# A nanobody against an N-acetyltransferase domain

The surface this nanobody covers belongs to an N-acetyltransferase domain-containing protein from the Terrabacteria group. It combines nonpolar and aromatic side chains on helices and strands with acidic residues and loops rich in lysine and arginine.

Target sequence: MNNYEIIFESENILYIKINESLINDYLIMVNDPEVQKGISRKAKIYTHEQELEWVKEKLNEDATIFSMIEKETNEYIGNVEIMDIIENVGEIGIAITPLKQNKHYGQEAMKSIINYALNIMNLENVDLNVYKTNPRAIHCYEKVGFIRDGVGKTEEDIHMIYKK

Starting nanobody: QVQLQESGGGLEQPGGSLRLSCATSGVNFDFYLMGWYRQAPGKQRELVATFYSDGSTKYADFVEGRFTISRDNAKNTVYLQMNGLRPEDTAVYYCHALIKPPNDYFEREYWGQGTQVTVSS

This is the structural model for those sequences.
Amino acid sequence: MNNYEIIFESENILYIKINESLINDYLIMVNDPEVQKGISRKAKIYTHEQELEWVKEKLNEDATIFSMIEKETNEYIGNVEIMDIIENVGEIGIAITPLKQNKHYGQEAMKSIINYALNIMNLENVDLNVYKTNPRAIHCYEKVGFIRDGVGKTEEDIHMIYKK
Amino acid sequence: QVQLQESGGGLEQPGGSLRLSCATSGVNFDFYLMGWYRQAPGKQRELVATFYSDGSTKYADFVEGRFTISRDNAKNTVYLQMNGLRPEDTAVYYCHALIKPPNDYFEREYWGQGTQVTVSS
Repeated sequence: MNNYEIIFESENILYIKINESLINDYLIMVNDPEVQKGISRKAKIYTHEQELEWVKEKLNEDATIFSMIEKETNEYIGNVEIMDIIENVGEIGIAITPLKQNKHYGQEAMKSIINYALNIMNLENVDLNVYKTNPRAIHCYEKVGFIRDGVGKTEEDIHMIYKK
Repeated sequence: QVQLQESGGGLEQPGGSLRLSCATSGVNFDFYLMGWYRQAPGKQRELVATFYSDGSTKYADFVEGRFTISRDNAKNTVYLQMNGLRPEDTAVYYCHALIKPPNDYFEREYWGQGTQVTVSS
């Protein structure tokens, strides 16, 4: 009874098209205060209606965003996205739901979206921005192959680029 | 959907003035910062001025007090008043915003198409 559109997969993760059946999972993730600290400067409480609108908008844009499903349990892990493409470099965004953190899914997902960006989308490279106050994420990205490249979107961010 | 539209560029003489405008559109528009960058031919894009959501501002050193960034909250427009123009200010000027769009998880950068400023030598 799974109507997920699977786009690709990695060792432990299915990458699916976002869809309305996951709205409650999205809400749990994005309304978590600790998740919000890693992805936004302003706290916000999302409603079911807002997430429904978001799903519809991203599908209409044909956005490069995937929901991640744990193969072992069929449980939601999080979302990964290529957000902005500037001079053929794609900016990666990732968020993982609290109960699936600290399982190495961040590293696996980053490796997988890098491969998708470079080999399916034929981008020249990928980059990201990370808050200076998020050393766990910085460490994760360095293990994947990102290097620090200077100041990010603000003086509070670090810009990192993938070393091919 | 968030869009940035610049205007006010053109040709000016040294010592002259121009006022650049950046109109923004979008419903429930939350920004962290808006600002101006410039890019001369063959050069890297460089920050000129930033306007933060708390009303504070920041300027690149080369501005030397000649430019002023401001915002009209009622019109959702950011301005760059450029005085004392010099030939080295010749560049394409880009409006920039760091925004969390309604119903989006991540902060996004938005850029305008650019407006040419040319200061005769």

Numbering runs sequentially along each chain, without an antibody scheme. All structures and outcomes here are computed predictions, untested by experiment. Each candidate changes the nanobody and is compared with the parent sequence, the best design so far.

## Asparagine in place of Leu33

With asparagine in place of Leu33, in CDR1, the candidate ranks far lower and is dropped. Leucine only grazes the target's Lys153 and Thr154, yet the variant cannot be placed reliably on the target. Such light contacts do not explain the loss; leucine may support the nanobody's own loops.

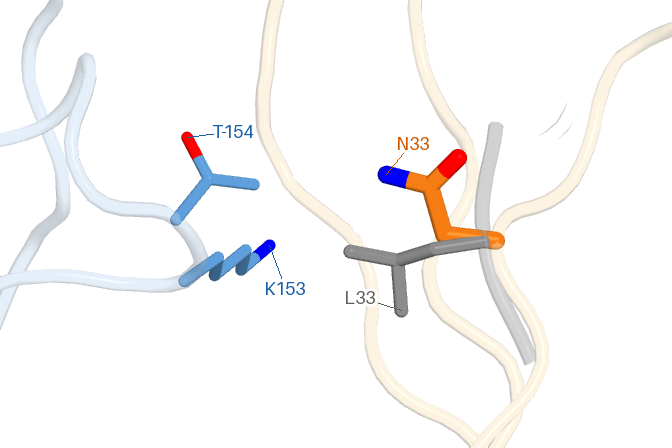
Asparagine in place of Leu33, laid onto the earlier pose near target Lys153 and Thr154, with the old side chain gray, the new orange and target residues blue. In every panel, a dashed line is a polar contact in that particular model; a bond that most other predictions lack is treated as absent in the text.

## Tryptophan in place of Tyr105

Tryptophan in place of Tyr105, in CDR3, raises predicted affinity and enters the parent sequence. Tyrosine lies against the target's Met29, Val30, Glu51 and Trp54 and hydrogen-bonds to Glu51. Tryptophan preserves these interactions and also reaches target Tyr26, Tyr46 and Asn79, suggesting a better fit to this largely nonpolar pocket.

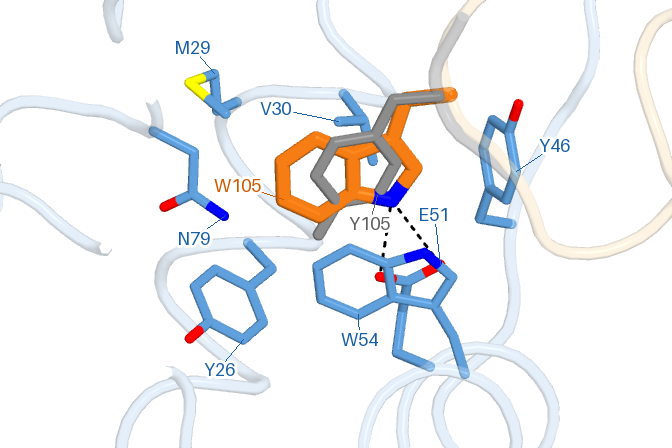
Tryptophan in place of Tyr105, among target Tyr26, Met29, Val30, Tyr46, Glu51, Trp54 and Asn79.

## Tyrosine, glycine and glutamine in place of Phe31, Tyr32 and Glu109

Tyrosine in place of Phe31, glycine in place of Tyr32 and glutamine in place of Glu109 together rank higher and are kept. In CDR1, where Phe31 had no lasting contact, tyrosine rests on target Ser40 and Lys42 and hydrogen-bonds to the Arg41 backbone. Glycine gives up Tyr32's contacts with target Arg41 and Thr154, while CDR3's Gln109 still meets target Lys153. No single change can take the credit.

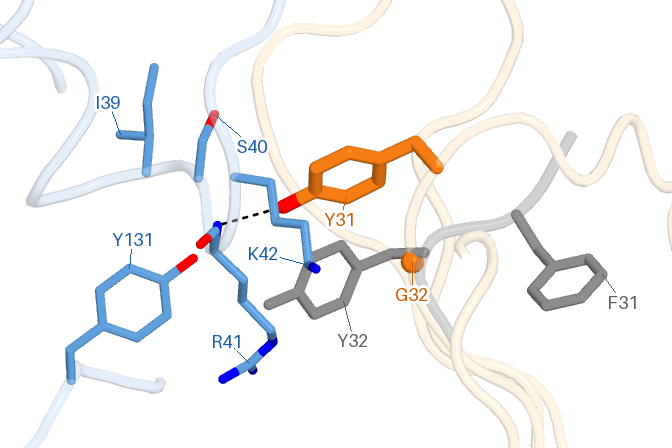
Tyrosine and glycine in place of Phe31 and Tyr32, near target Ser40, Arg41 and Lys42, with the old binder laid onto the new pose.

## Isoleucine in place of Tyr31

Isoleucine in place of Tyr31 is computed to be unfavorable, so tyrosine stays. The packing against target Ser40 and Lys42 and the bond to the Arg41 backbone disappear. A short, branched side chain without a hydroxyl apparently cannot engage this loop.

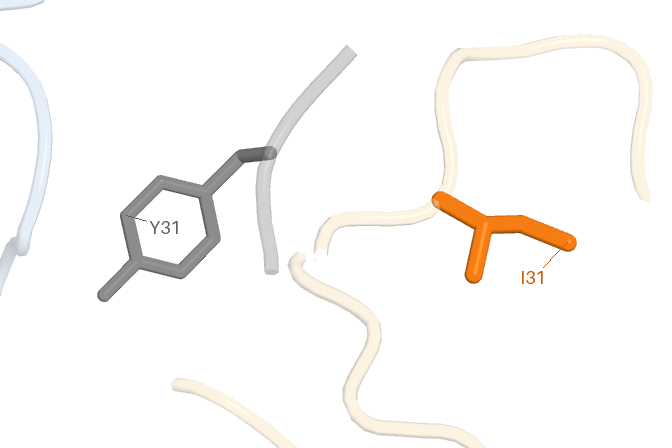
Isoleucine in place of Tyr31, with the old binder laid onto the new pose and no target residue near enough to draw.

## Tyrosine in place of Trp105

Predicted affinity is much lower with tyrosine back in place of Trp105, and the parent sequence stands. The hydrogen bond to target Glu51 survives, but contact with Tyr26, Met29 and Asn79 is lost. That bond alone seems unable to make up for poorer packing.

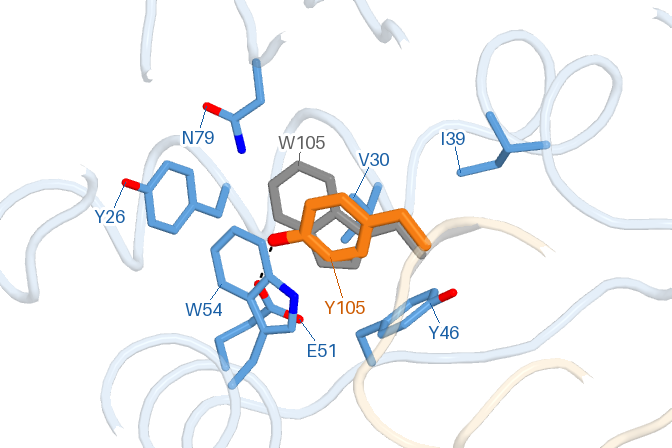
Tyrosine in place of Trp105, near target Tyr26, Val30, Tyr46, Glu51, Trp54 and Asn79.

## Asparagine in place of Phe106

The candidate with asparagine in place of Phe106, in CDR3, ranks lower and is set aside. Phenylalanine covers the target's Ile39, Glu81, Met83, Gly93, Ile94 and Ala95. Asparagine touches Met83 and hydrogen-bonds to Glu81, probably a poor exchange for a ring lying across a mostly nonpolar patch.

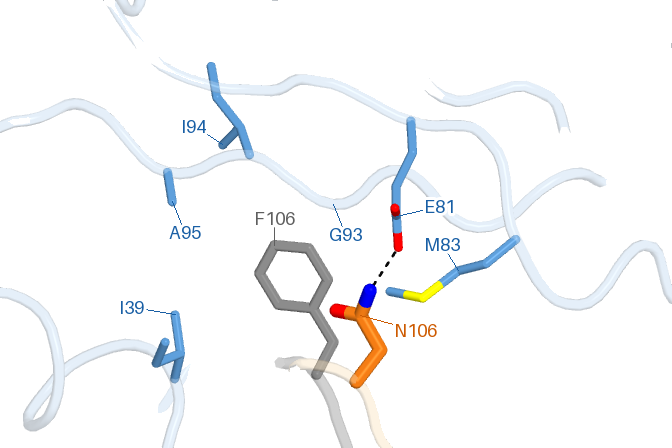
Asparagine in place of Phe106, near target Ile39, Glu81, Met83 and Gly93 to Ala95.

## Tryptophan, glutamate and leucine in place of Tyr31, Asp54 and Phe106

Combining tryptophan in place of Tyr31, glutamate in place of Asp54 and leucine in place of Phe106 lowers predicted affinity; none is kept. Trp31 loses tyrosine's hold on the target loop, and CDR2's Glu54 loses a faint contact with target Lys42. Leu106 retains target Ile39 and Met83 but misses Glu81 and Gly93 to Ala95. Any of these losses could contribute.

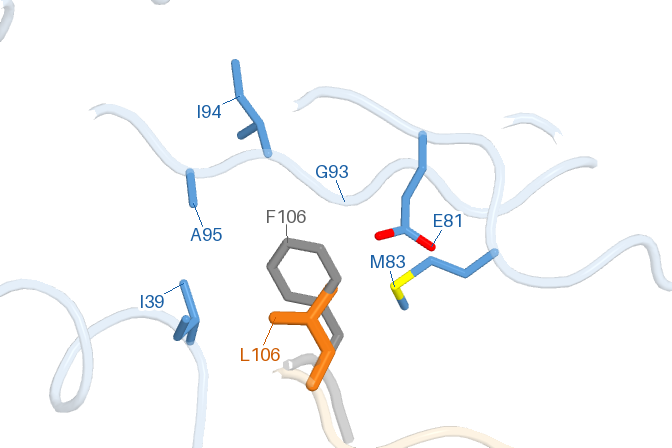
Leucine in place of Phe106, near target Ile39, Met83 and Gly93 to Ala95.

## Phenylalanine, isoleucine and tyrosine in place of Leu33, Leu98 and Phe106

Phenylalanine in place of Leu33, isoleucine in place of Leu98 and tyrosine in place of Phe106 jointly rank lower, leaving the parent sequence unchanged. Phe33 gains contact with target Arg41, which CDR3's Ile98 loses. Tyr106 hydrogen-bonds to the target's Ile94 backbone but leaves Ala95. The nanobody's Tyr31 also loses its backbone bond to the target, and these effects cannot be separated.

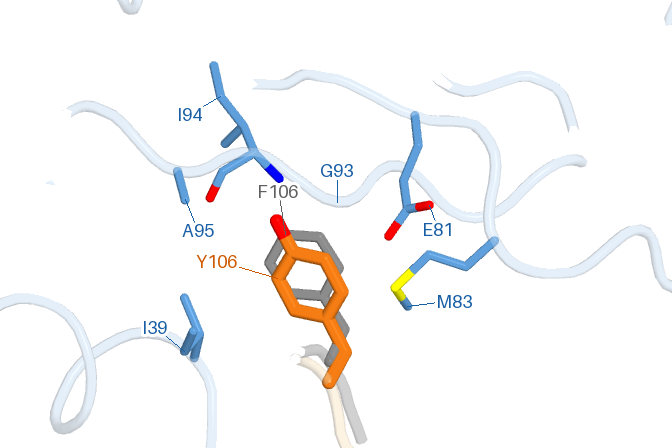
Tyrosine in place of Phe106, near target Ile39, Met83 and Gly93 to Ala95.

## Tyrosine in place of Pro102

Tyrosine in place of Pro102, in CDR3, is computed to be favorable and is carried forward. Proline only brushes target Glu57, and tyrosine only brushes target Trp54, so direct contact explains little. Elsewhere, the nanobody's Tyr31 reaches target Lys44, Lys100 bonds to the target's Ile39 backbone, and Arg108 pairs with target Glu81. Removing proline's constraint may let the loop settle better.

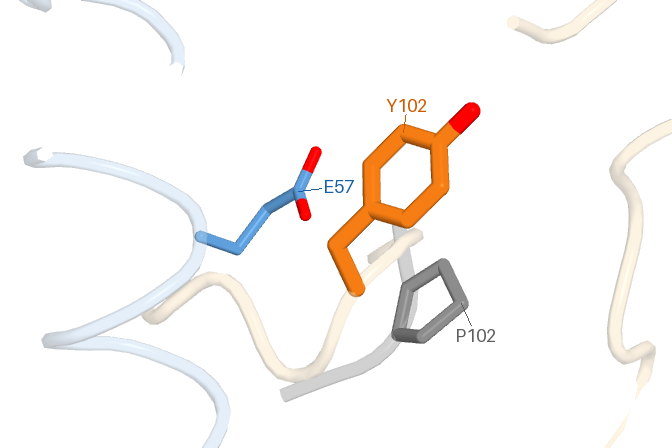
Tyrosine in place of Pro102, near target Glu57.

## Serine, glycine and glycine in place of Asp54, Leu98 and Asp104

With serine in place of Asp54 and glycine in place of both Leu98 and Asp104, the candidate ranks far lower and is discarded. Ser54 and Gly98 lose touch with target Lys42 and Lys153, respectively. Gly104 keeps a backbone hydrogen bond to target Tyr46 but forfeits aspartate's bond to Trp54 and salt bridge with Lys58. Lost contacts and a floppier CDR3 may share the blame.

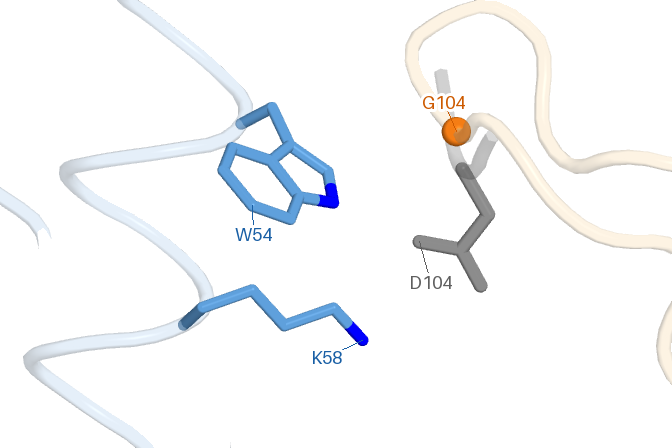
Glycine in place of Asp104, near target Trp54 and Lys58.

## Aspartate, arginine and phenylalanine in place of Ser53, Lys100 and Tyr102

Aspartate in place of Ser53, arginine in place of Lys100 and phenylalanine in place of Tyr102 give lower predicted affinity and are not adopted. CDR2's Asp53 newly meets target Lys42, and Phe102 remains peripheral. Arg100 keeps lysine's bonds to target Ser40 and Tyr46 but trades the Ile39 backbone for that of Lys42. The nanobody's Tyr31 loses part of its grip, though the responsible change is unclear.

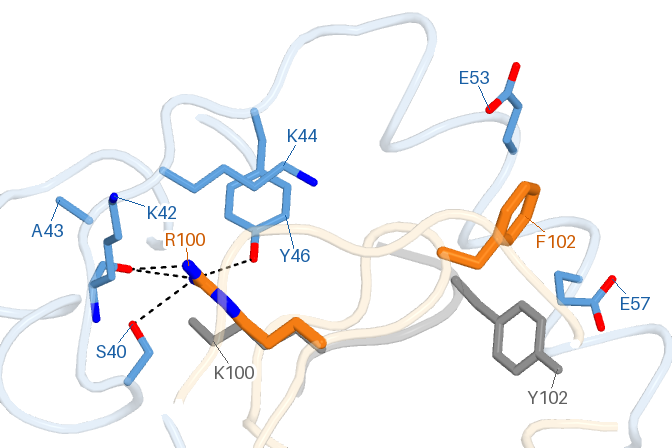
Arginine and phenylalanine in place of Lys100 and Tyr102, near target Ser40, Lys42, Lys44 and Tyr46.

## Isoleucine in place of Tyr31, alongside Tyr102

In the current parent sequence, isoleucine in place of Tyr31 is computed to be strongly unfavorable and is rejected. Isoleucine again makes no lasting contact. Tyrosine now spans target Lys44 as well as Ser40, Arg41 and Lys42, which may explain the larger penalty.

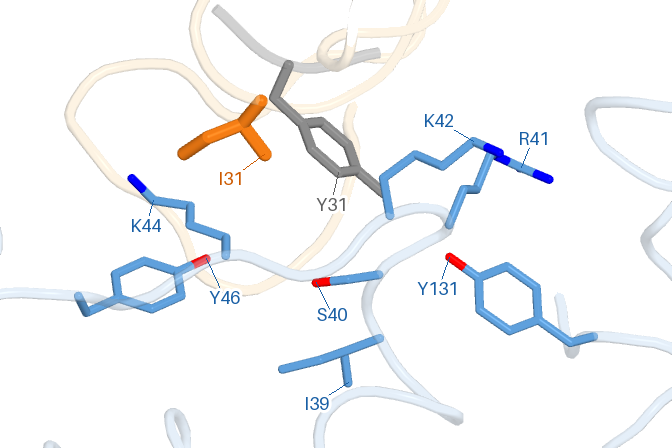
Isoleucine in place of Tyr31, near target Ser40, Arg41, Lys42 and Lys44.

## Glutamine in place of Leu98

Glutamine in place of Leu98 ranks far lower, so leucine remains. Packing against target Lys153 gives way to a hydrogen bond with target Asp157. The nanobody's Asp30 loses its salt bridge with target Lys44, and Tyr31 loses contact with target Ser40 and the Arg41 backbone, suggesting that the polar side chain shifts the pose.

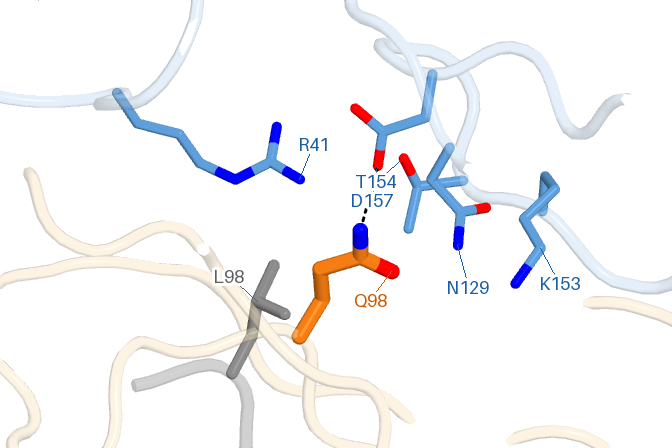
Glutamine in place of Leu98, near target Arg41, Lys153 and Asp157.

## Phenylalanine in place of Leu33

On its own, phenylalanine in place of Leu33 gives much lower predicted affinity and is dropped. The ring presses on target Arg41 and Thr154, where leucine only skims Thr154. Yet the nanobody's Asp30 and Tyr31 suffer the same losses as in the previous candidate, so the added bulk may displace CDR1.

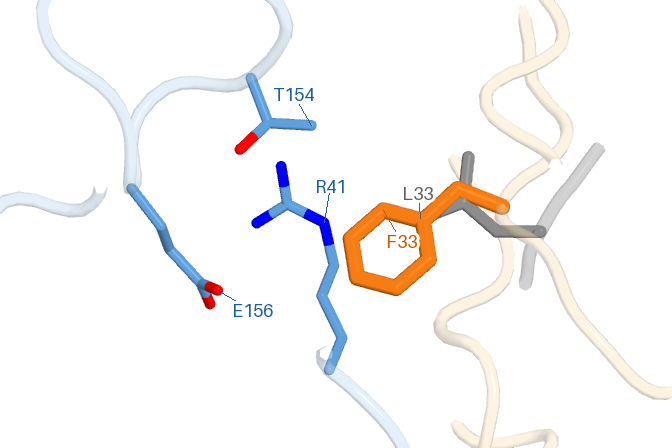
Phenylalanine in place of Leu33, near target Arg41, Thr154 and Glu156.

## Phenylalanine in place of Trp105

Phenylalanine in place of Trp105 ranks about the same, and tryptophan is retained. Phenylalanine loses target Tyr46 and the hydrogen bond to Glu51 but, unlike tyrosine, still reaches Tyr26 and Asn79. Packing therefore seems to matter more than that bond, and tyrosine's hydroxyl may hold its ring in a less suitable position.

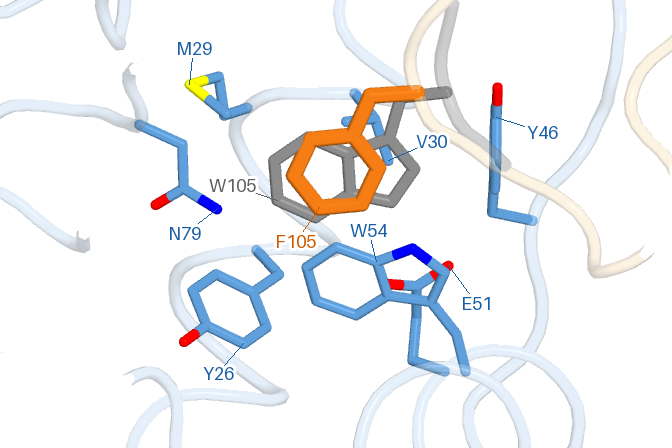
Phenylalanine in place of Trp105, among target Tyr26, Met29, Val30, Glu51, Trp54 and Asn79.

## What the target asks of a binder

The best design carries Tyr31, Gly32, Tyr102, Trp105 and Gln109. It ranks far higher than the start, and its interface is predicted with confidence.

Final nanobody: QVQLQESGGGLEQPGGSLRLSCATSGVNFDYGLMGWYRQAPGKQRELVATFYSDGSTKYADFVEGRFTISRDNAKNTVYLQMNGLRPEDTAVYYCHALIKPYNDWFERQYWGQGTQVTVSS

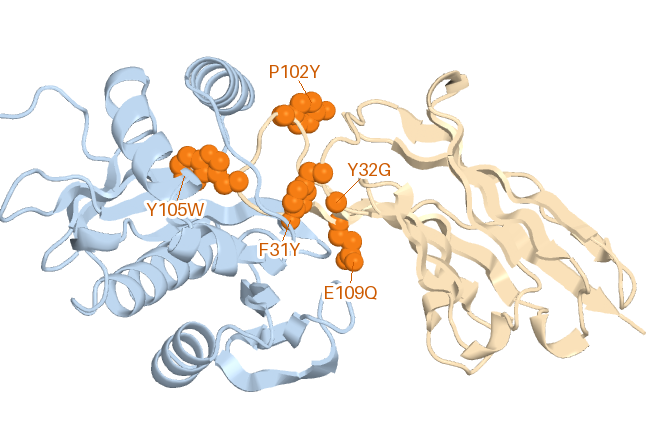
The final complex, with the target pale blue, the nanobody pale orange and side chains that differ from the start as orange spheres.

The predictions favor aromatic anchors in CDR3: tryptophan or phenylalanine at 105, in the pocket by target Tyr26, Met29 and Trp54, and phenylalanine at 106, across target Ile39, Met83 and Gly93 to Ala95. In CDR1 they favor tyrosine at 31, against the target loop from Ser40 to Lys44.

Around these anchors, the nanobody's Lys100 supplies hydrogen bonds, while Asp30, Asp104, Glu107 and Arg108 meet opposite charges on the target, although none is tested alone. Tyrosine is preferred to proline at 102, and leucine suits 33 and 98 despite modest contact.

The predictions disfavor isoleucine at 31, asparagine or phenylalanine at 33, glutamine at 98, tyrosine at 105 and asparagine at 106. On this surface, a new contact is not expected to help if it costs nonpolar packing or loosens CDR1's hold.